# Nanobody variants against a DUF6630 family protein

The target was a DUF6630 family protein from Metabacillus fastidiosus.

Target sequence: MDLYSKIIKEKIFSVKEAEEAFDYLNDNYYVAYIDWKLDFEDVVYNLNLLLHKLGYEQLELRDNDDLLGEEAIEYIAKYINNENWECISIDVDTDGLYIGIVNLRHIEELEKAVEQLGYKLYRY

Starting nanobody, numbered sequentially along the chain: QVQLVESGGGLVQAGGSLRLSCGASGTNIEKFNVGWYRQASGKQRELVASISSYGRINYADSVKGRFTISRDNAKNTVYLQMNSLKPEDTAVYYCKAVLFIDPDPDTYWGQGTQVTVSS

Folding the sequences together gives this model.
């Protein structure tokens, strides 16, 4: 079960309020919430929880004190992205972002669904 | 060579306004994640506002509603508009820019501009 299935097939945002839906997705490692000031090491840790749920290899990246929040995500995404899947973020107008890792074939449909909810999906 | 130059600092009375500028040379600032940091005497440097390469904007709670970050790509400059200034806003203000390049990020800091808010 992946983020695509929760949003598109199970329609989690149709059966839950947005905050409750994002809490569920975050608590079950379908997304990771990354605060805008979260340091690099903690961003890596949180993205590794997503990779672990998906059964993917963990990242072992050298710490970088200069990169916070989305800066860190943008950098780390280059080590996650490949021909099959890609990091994305969902911006819900808070002090952070919900990061997911999704199959490339699903991103366009996910982007449309997220935008219909009034949120914005970014690709890394 | 990428360089960041802050300007617009100075002395202002409480309740006043200043606009800081972070002018970039040697690159296009549009591609950068830019943050304004401040460091008061004897304190740690803190991030107060940021604008991402995707246009996403964040503020520290202490400045929300009073400060506005913006980017003018035509002038290759990022601004911090500071309104309703308080004595506790007194600090040296720095801009930081991170160029997203694979695999090594390039991080640049300005030299800082002093902001002093008198009672």
């Amino acid at each position: 079960m992946d983020l695509y299935s929760k949003i598109i097939k199970e329609k989690i945002f149709s059966v839950k309020e947005a905050e409750e839906a994002f809490d569920y997705l975050n608590d079950n490692y379908y997304v990771a919430y990354i605060d805008w000031k979260l340091d690099f090491e903690d961003v890596v840790y949180n993205l590794n929880l997503l990779l672990h749920k998906l059964g993917y290899e963990q990242l072992e990246l050298r710490d970088n004190d200069d990169l916070l929040g989305e800066e860190a995500i943008e950098y780390i995404a280059k080590y996650i992205n490949n021909e099959n899947w890609e990091c994305i973020s969902i911006d819900v107008d808070t002090d952070g972002l919900y990061i997911g890792i999704v199959n490339l074939r699903h991103i366009e449909e996910l982007e449309k669904a997220v935008e219909q909810l009034g949120y914005k999906l970014y690709r890394y | 060579q990428v360089q960041l130059v802050e300007s617009g600092g100075g002395l202002v009375q409480a309740g006043g306004s200043l606009r800081l500028s972070c002018g970039a040379s040697g690159t296009n600032i549009e591609k950068f994640n830019v943050g304004w940091y401040r460091q008061a005497s004897g304190k740690q440097r803190e991030l107060v506002a940021s604008i991402s390469s995707y246009g996403r904007i964040n503020y520290a709670d202490s400045v929300k509603g009073r400060f506005t970050i913006s980017r003018d790509n035509a002038k290759n400059t990022v601004y911090l508009q500071m309104n309703s200034l308080k004595p506790e806003d007194t600090a040296v203000y720095y801009c930081k820019a991170v160029l997203f390049i694979d695999p090594d990020p390039d991080t640049y800091w300005g030299q800082g501009t002093q902001v002093t808010v008198s009672s």

All structures and binding effects here were computed, and would need experiments to confirm them.

## Variant 1

Introducing Val98Arg, Asp104Glu and Thr107Val into the binder was predicted to lower binding sharply relative to the starting design, the first reference. Val98 had rested against target Leu67 and Glu71, Thr107 had lain against target Asp66, and Asp104 had only grazed target Tyr75. The variant could not be placed reliably, so its contacts were unknown. Arginine may have been too long for the valine's space.

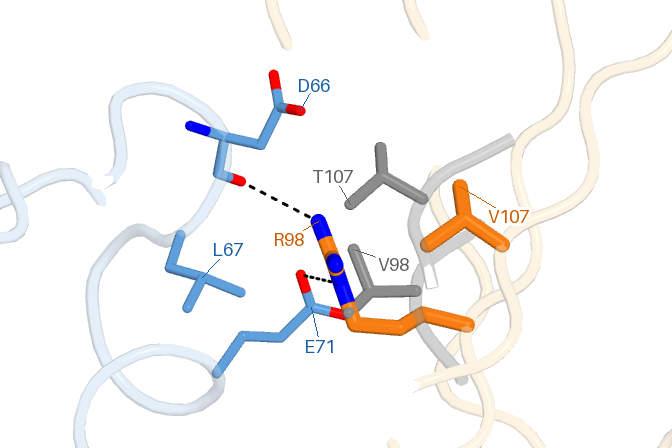
Val98Arg and Thr107Val near target Asp66, Leu67 and Glu71, with old side chains gray, new ones orange and target residues blue. Each close-up shows one of several predicted models, with close polar atoms joined by dashes; some don't hold up in repeat predictions, and the text doesn't count them.

## Variant 2

The Arg56Tyr, Asp104Tyr and Thr107Phe variant lost much of its predicted affinity. Binder Arg56 had formed salt bridges with target Glu70 and Asp91 while lying against Leu97 and Tyr122. No dependable binding geometry emerged, but a neutral tyrosine cannot replace those charge pairs, which plausibly contributed.

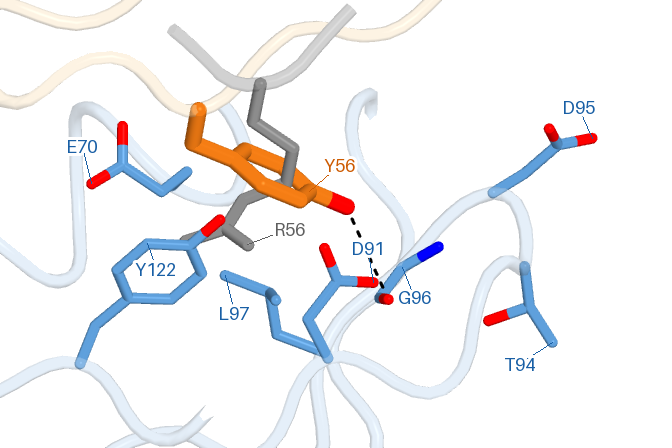
Arg56Tyr with target Glu70, Asp91, Leu97 and Tyr122.

## Variant 3

Bottom line on Ser53Glu, Arg56Tyr and Phe100Arg: far poorer predicted binding. Binder Ser53 had hydrogen-bonded to target Glu74, and Phe100 had covered target Glu74, Tyr75 and Lys78. The new arrangement was uncertain. Placing an acid beside Glu74 while removing the Arg56 charge probably suited this acidic surface badly.

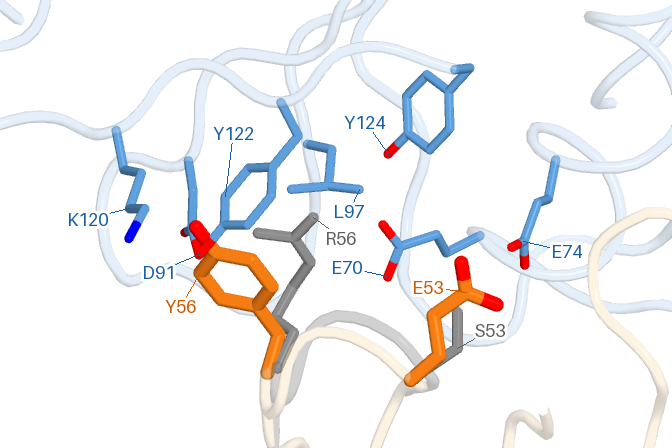
Arg56Tyr and Ser53Glu, overlaid on the reference pose, near target Glu70, Glu74 and Asp91.

## Variant 4

Introducing Asn58Trp, Asp104Ile and Pro105Met lowered computed binding greatly. Binder Asn58 had sat against target Trp36, and Pro105 against target Leu67 and Tyr75. With no trustworthy model of the complex, crowding at Trp36 and a looser CDR3 loop without its proline remained only possibilities.

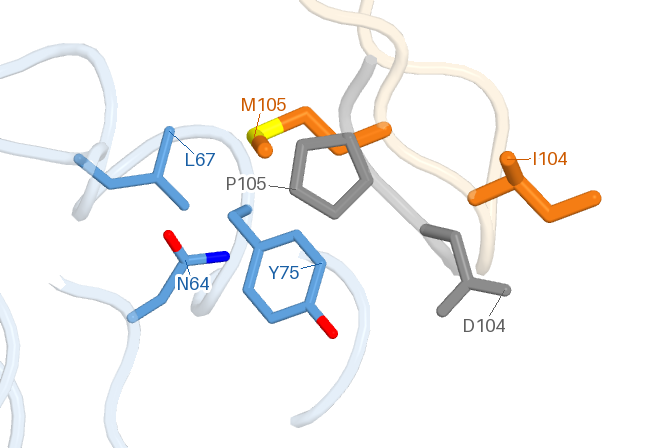
Pro105Met and Asp104Ile with target Asn64, Leu67 and Tyr75.

## Variant 5

The Asn58Tyr and Phe100Trp variant suffered a large loss of predicted affinity. Both edits enlarged binder side chains already in contact, one with target Trp36 and the other with the target helix bearing Glu74, Tyr75 and Lys78. Either site may have lacked room, but the variant's position was too uncertain to tell.

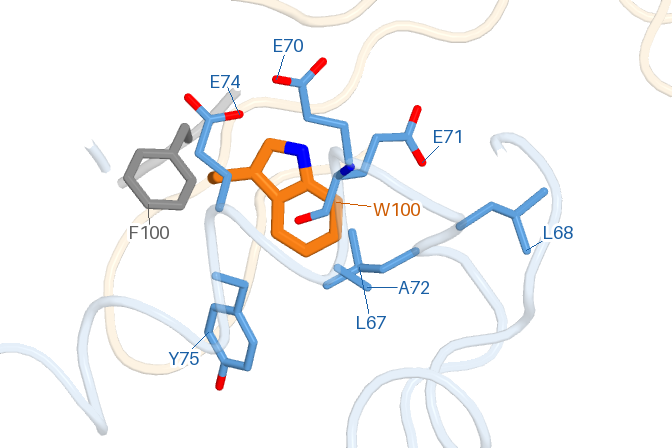
Phe100Trp, overlaid on the reference pose, near target Leu67, Glu71, Glu74 and Tyr75.

## Variant 6

Bottom line on Ser53Ala, Arg56Tyr and Val98Ala: much poorer modelled binding. The edits removed the hydroxyl that had bonded to target Glu74, the charge that had paired with Glu70 and Asp91, and part of the side chain that had met Leu67 and Glu71. No credible complex resulted, and any of these losses could have mattered.

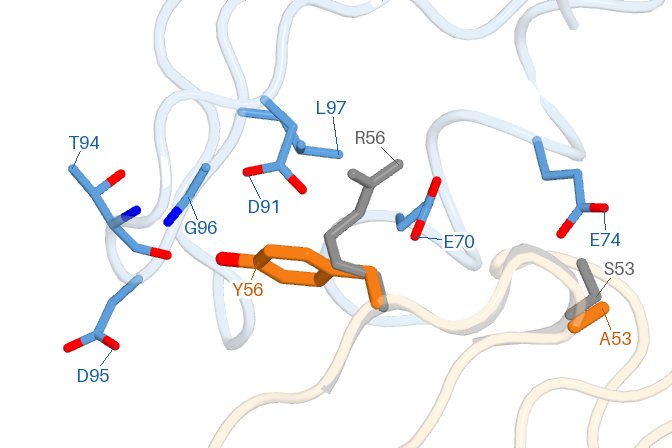
Arg56Tyr and Ser53Ala, overlaid on the reference pose, near target Glu70, Glu74 and Asp91.

## Variant 7

Introducing Asn58Ala and Asp102Leu was predicted to weaken binding severely. Binder Asp102 had only brushed target Lys78, so lost contact between Asn58 and target Trp36 seemed the likelier cause, although an exposed leucine could also have been costly. The variant's placement was too doubtful to settle this.

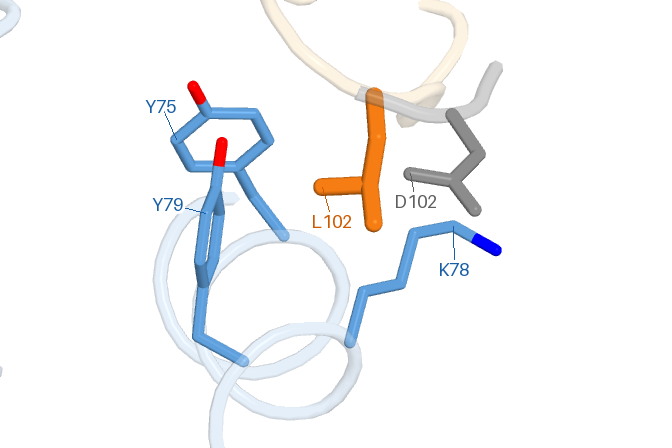
Asp102Leu, overlaid on the reference pose, near target Tyr75, Lys78 and Tyr79.

## Variant 8

The Ser50Gly, Ser52Ala and Pro105Lys variant lost predicted affinity. Binder Lys105 kept the proline's contacts with target Leu67 and Tyr75, adding a hydrogen bond to Asn64 and a salt bridge with Asp66. In CDR2, however, Gly50 scarcely reached target Trp36, Ala52 lost the serine's hydrogen bond to target Glu70, and Ser53 lost its bond to target Glu74. These losses apparently outweighed both the lysine's gains and new hydrogen bonds from binder Tyr54 and Arg56.

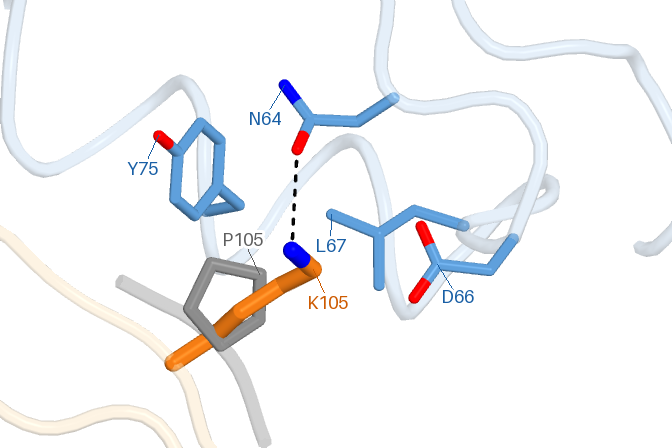
Pro105Lys with target Asn64, Asp66, Leu67 and Tyr75.

## Variant 9

Bottom line on Ser53Glu, Tyr54Ser and Asp102Ser: poorer predicted binding. Binder Glu53 replaced a hydrogen bond to target Glu74 with a close approach of like charges. Tyr54 had lain against target Glu74, Tyr122 and Tyr124 and bonded to the Arg123 backbone, whereas Ser54 merely skimmed Tyr122. Binder Ser52 also lost its bond to target Glu70. A new backbone hydrogen bond from Ser102 to target Lys78 seemingly could not compensate.

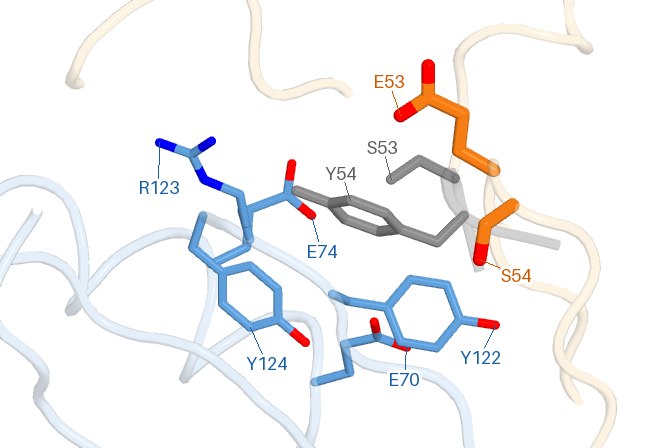
Tyr54Ser and Ser53Glu with target Glu74, Tyr122, Arg123 and Tyr124.

## Variant 10

Introducing Tyr54Arg, Asn58Trp and Thr107Lys lowered predicted binding steeply. The new positive charges were at binder positions that had touched target Glu74 and Asp66, a reasonable match in principle. Suspicion therefore fell on the bulky tryptophan beside target Trp36, though no reliable structure was available to check this.

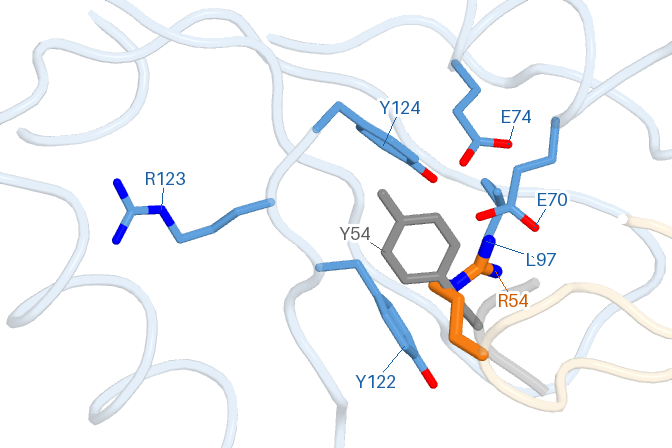
Tyr54Arg, overlaid on the reference pose, near target Glu70, Glu74, Tyr122 and Tyr124.

## Variant 11

The Tyr54Phe, Arg56Gly and Asp102Asn variant lost a great deal of computed affinity. Its contacts could not be established. Two edits were conservative, but glycine removed the whole binder side chain that had bridged target Glu70 and Asp91, making it the most plausible cause.

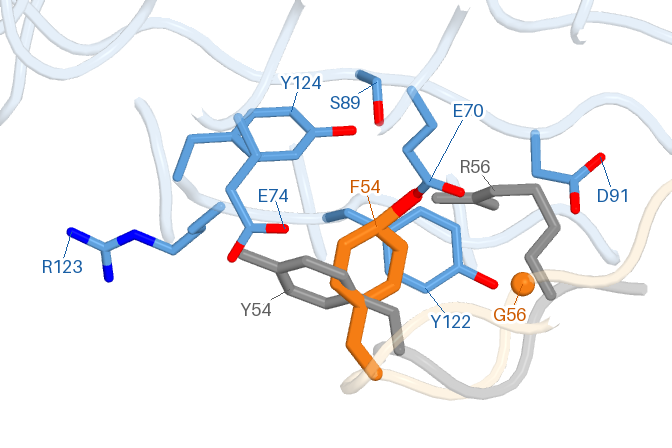
Tyr54Phe and Arg56Gly with target Glu70, Glu74, Asp91 and Tyr122.

## Variant 12

Bottom line on Arg56Val, Val98Phe and Pro105Ala: far poorer predicted binding. The binder again lost the Arg56 charge, and both residues that had touched target Leu67 changed shape. No convincing pose was found to separate these effects. The starting design remained the reference.

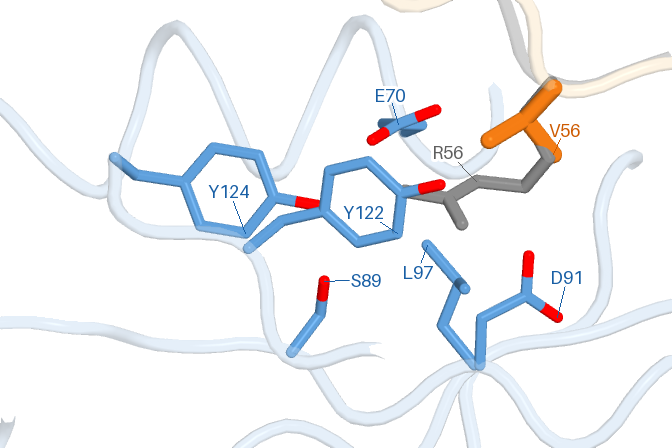
Arg56Val, overlaid on the reference pose, near target Glu70, Asp91, Leu97 and Tyr122.

## Variant 13

Introducing Asn33Ser and Pro103Tyr was predicted to raise binding. In CDR1, Ser33 kept the asparagine's contact with target Glu71 and hydrogen-bonded to it instead of Glu74. In CDR3, Pro103 had hardly reached target Tyr75 and Tyr79, whereas Tyr103 lay against target Lys78 and Tyr124 and bonded to the Tyr124 backbone. Binder Asp104 gained a salt bridge with target Lys78 and Tyr54 a contact with target Glu70, while Leu47 left target Lys37.

The larger ring probably filled unused space, although neither edit was tested alone. Both were carried into the new reference.

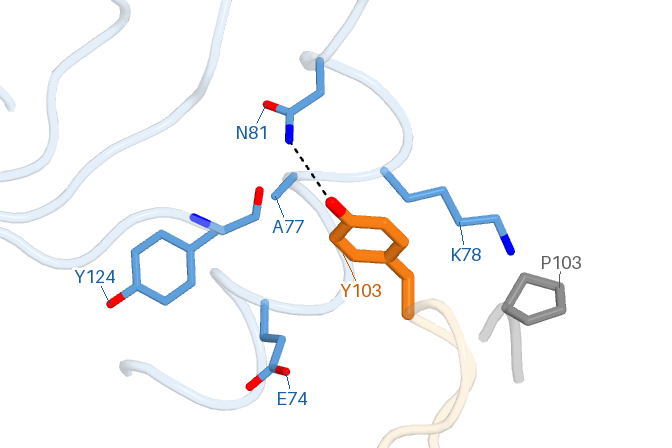
Pro103Tyr, with the old binder overlaid on the new pose, near target Glu74, Lys78 and Tyr124.

## Variant 14

The Tyr54Arg, Asn58Trp and Lys96Asn variant lost much predicted affinity against the new reference. Binder Lys96 had paired with target Glu71 and bonded to the Asp66 backbone, roles a short, neutral asparagine was unlikely to fill. Tryptophan again replaced the compact residue beside target Trp36. The complex was too uncertain to assign blame, and no edit was kept.

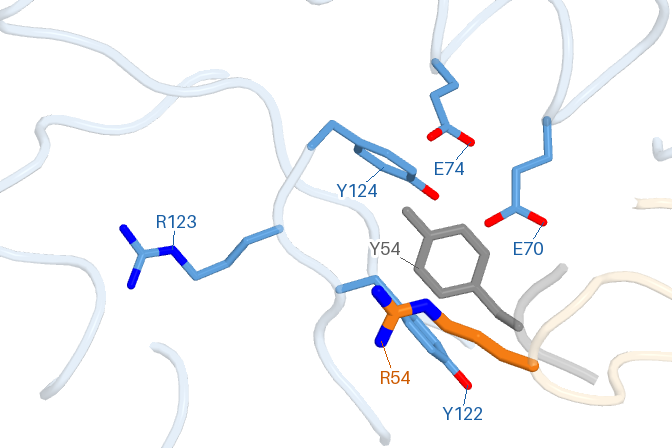
Tyr54Arg, overlaid on the reference pose, near target Glu70, Glu74, Tyr122 and Tyr124.

## Variant 15

Bottom line on Tyr54Arg, Phe100Ile and Pro105Ser: improved predicted binding. Binder Tyr54 had rested against target Glu70, Tyr122 and Tyr124. Arg54 kept contact with both target tyrosines, formed salt bridges with Glu70 and Glu74, and bonded to the Arg123 backbone. Ile100 touched target Glu71, Glu74 and Tyr75, as Phe100 had in the reference. Ser105 retained target Leu67 and Tyr75 and added a hydrogen bond to Asn64.

Binder Tyr103 gained contacts with target Tyr75 and Tyr79, Leu47 returned to target Lys37, and Asp104 lost its salt bridge. Arginine appeared well matched to the acidic helix, suggesting that its companion edits had hurt variants 10 and 14, though its own share was not isolated. All three edits joined the reference.

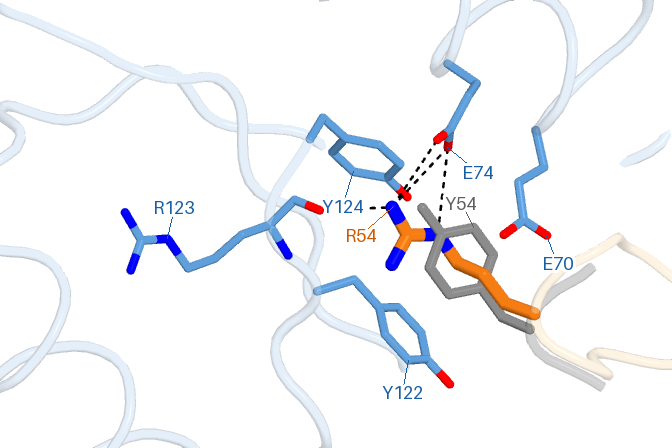
Tyr54Arg with target Glu70, Glu74, Tyr122, Arg123 and Tyr124.

## Variant 16

Introducing Ser52Pro, Asn58Gly and Asp102Glu lowered modelled binding sharply. Binder Pro52 lost the hydrogen bond to target Glu70, Gly58 kept little contact with target Trp36, and Glu102 stayed marginal at target Lys78. Binder Arg54 and Arg56 both lost their salt bridges to target Glu70, with Arg56 picking up target Asp93 and Thr94. Disruption around Glu70 probably explained much of the loss, and the reference stood.

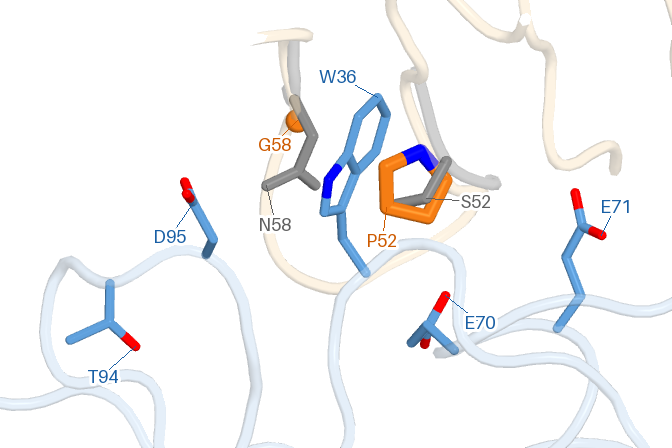
Asn58Gly and Ser52Pro with target Trp36, Glu70 and Thr94.

## Variant 17

The Ser50Val, Tyr103Ala and Thr107Tyr variant lost predicted affinity. Binder Val50 and Tyr107 preserved the contacts with target Trp36 and Asp66, respectively. Ala103 still touched target Tyr79, but lost the packing against Lys78 and the hydrogen bonds to Tyr75 and Lys78. Binder Ser105 lost its bond to target Asn64, while Lys96 gained a salt bridge with target Asp66. Removing the ring at 103 seemed the likeliest cause, and the edits were dropped.

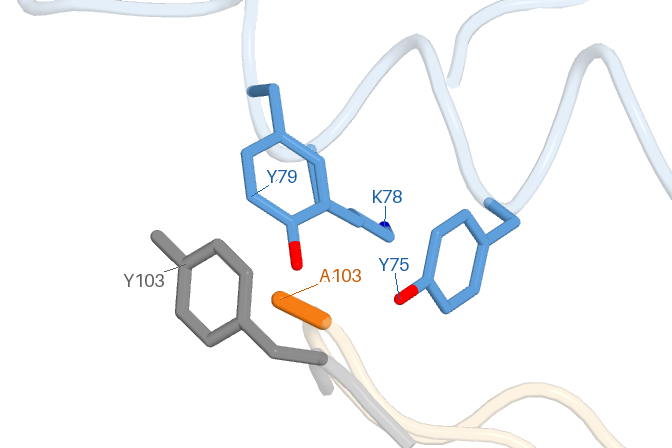
Tyr103Ala with target Tyr75, Lys78 and Tyr79.

## What the predictions favored

The best design was variant 15, carrying Asn33Ser, Tyr54Arg, Phe100Ile, Pro103Tyr and Pro105Ser. Its predicted binding was far better than that of the starting design, and its interface was modelled with confidence.

Final sequence: QVQLVESGGGLVQAGGSLRLSCGASGTNIEKFSVGWYRQASGKQRELVASISSRGRINYADSVKGRFTISRDNAKNTVYLQMNSLKPEDTAVYYCKAVLIIDYDSDTYWGQGTQVTVSS

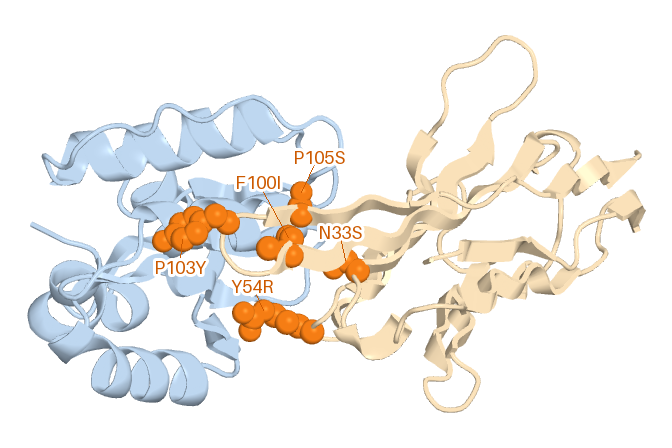
The final complex, with the target pale blue, the binder pale orange and side chains that differ from the start as orange spheres.

The predictions favored positive charge and hydrogen-bond donors in CDR2, facing target Glu70, Glu74 and Asp91. Binder Arg54 and Arg56 supplied salt bridges while lying against target Tyr122, and Ser52 added a small hydroxyl at target Glu70. Beside target Trp36, they favored keeping the compact binder Asn58, supported by Leu47 and Ser50.

Along the target helix, they favored binder Ser33 and Val98 at target Glu71, a hydrophobic residue such as Ile100 at target Tyr75, and a large aromatic, Tyr103, at target Lys78 and Tyr79. Binder Lys96, Ser105 and Thr107 provided polar partners for the target loop bearing Asn64 and Asp66.

Because edits always came in groups, these preferences remained inferences. Every variant that replaced binder Arg56 or Asn58 was predicted to bind far worse, whether the replacement was bulky or small. The predictions also argued against placing an acid beside target Glu74, removing the hydroxyl at binder position 52, or shrinking binder residues 54 and 103 to small side chains.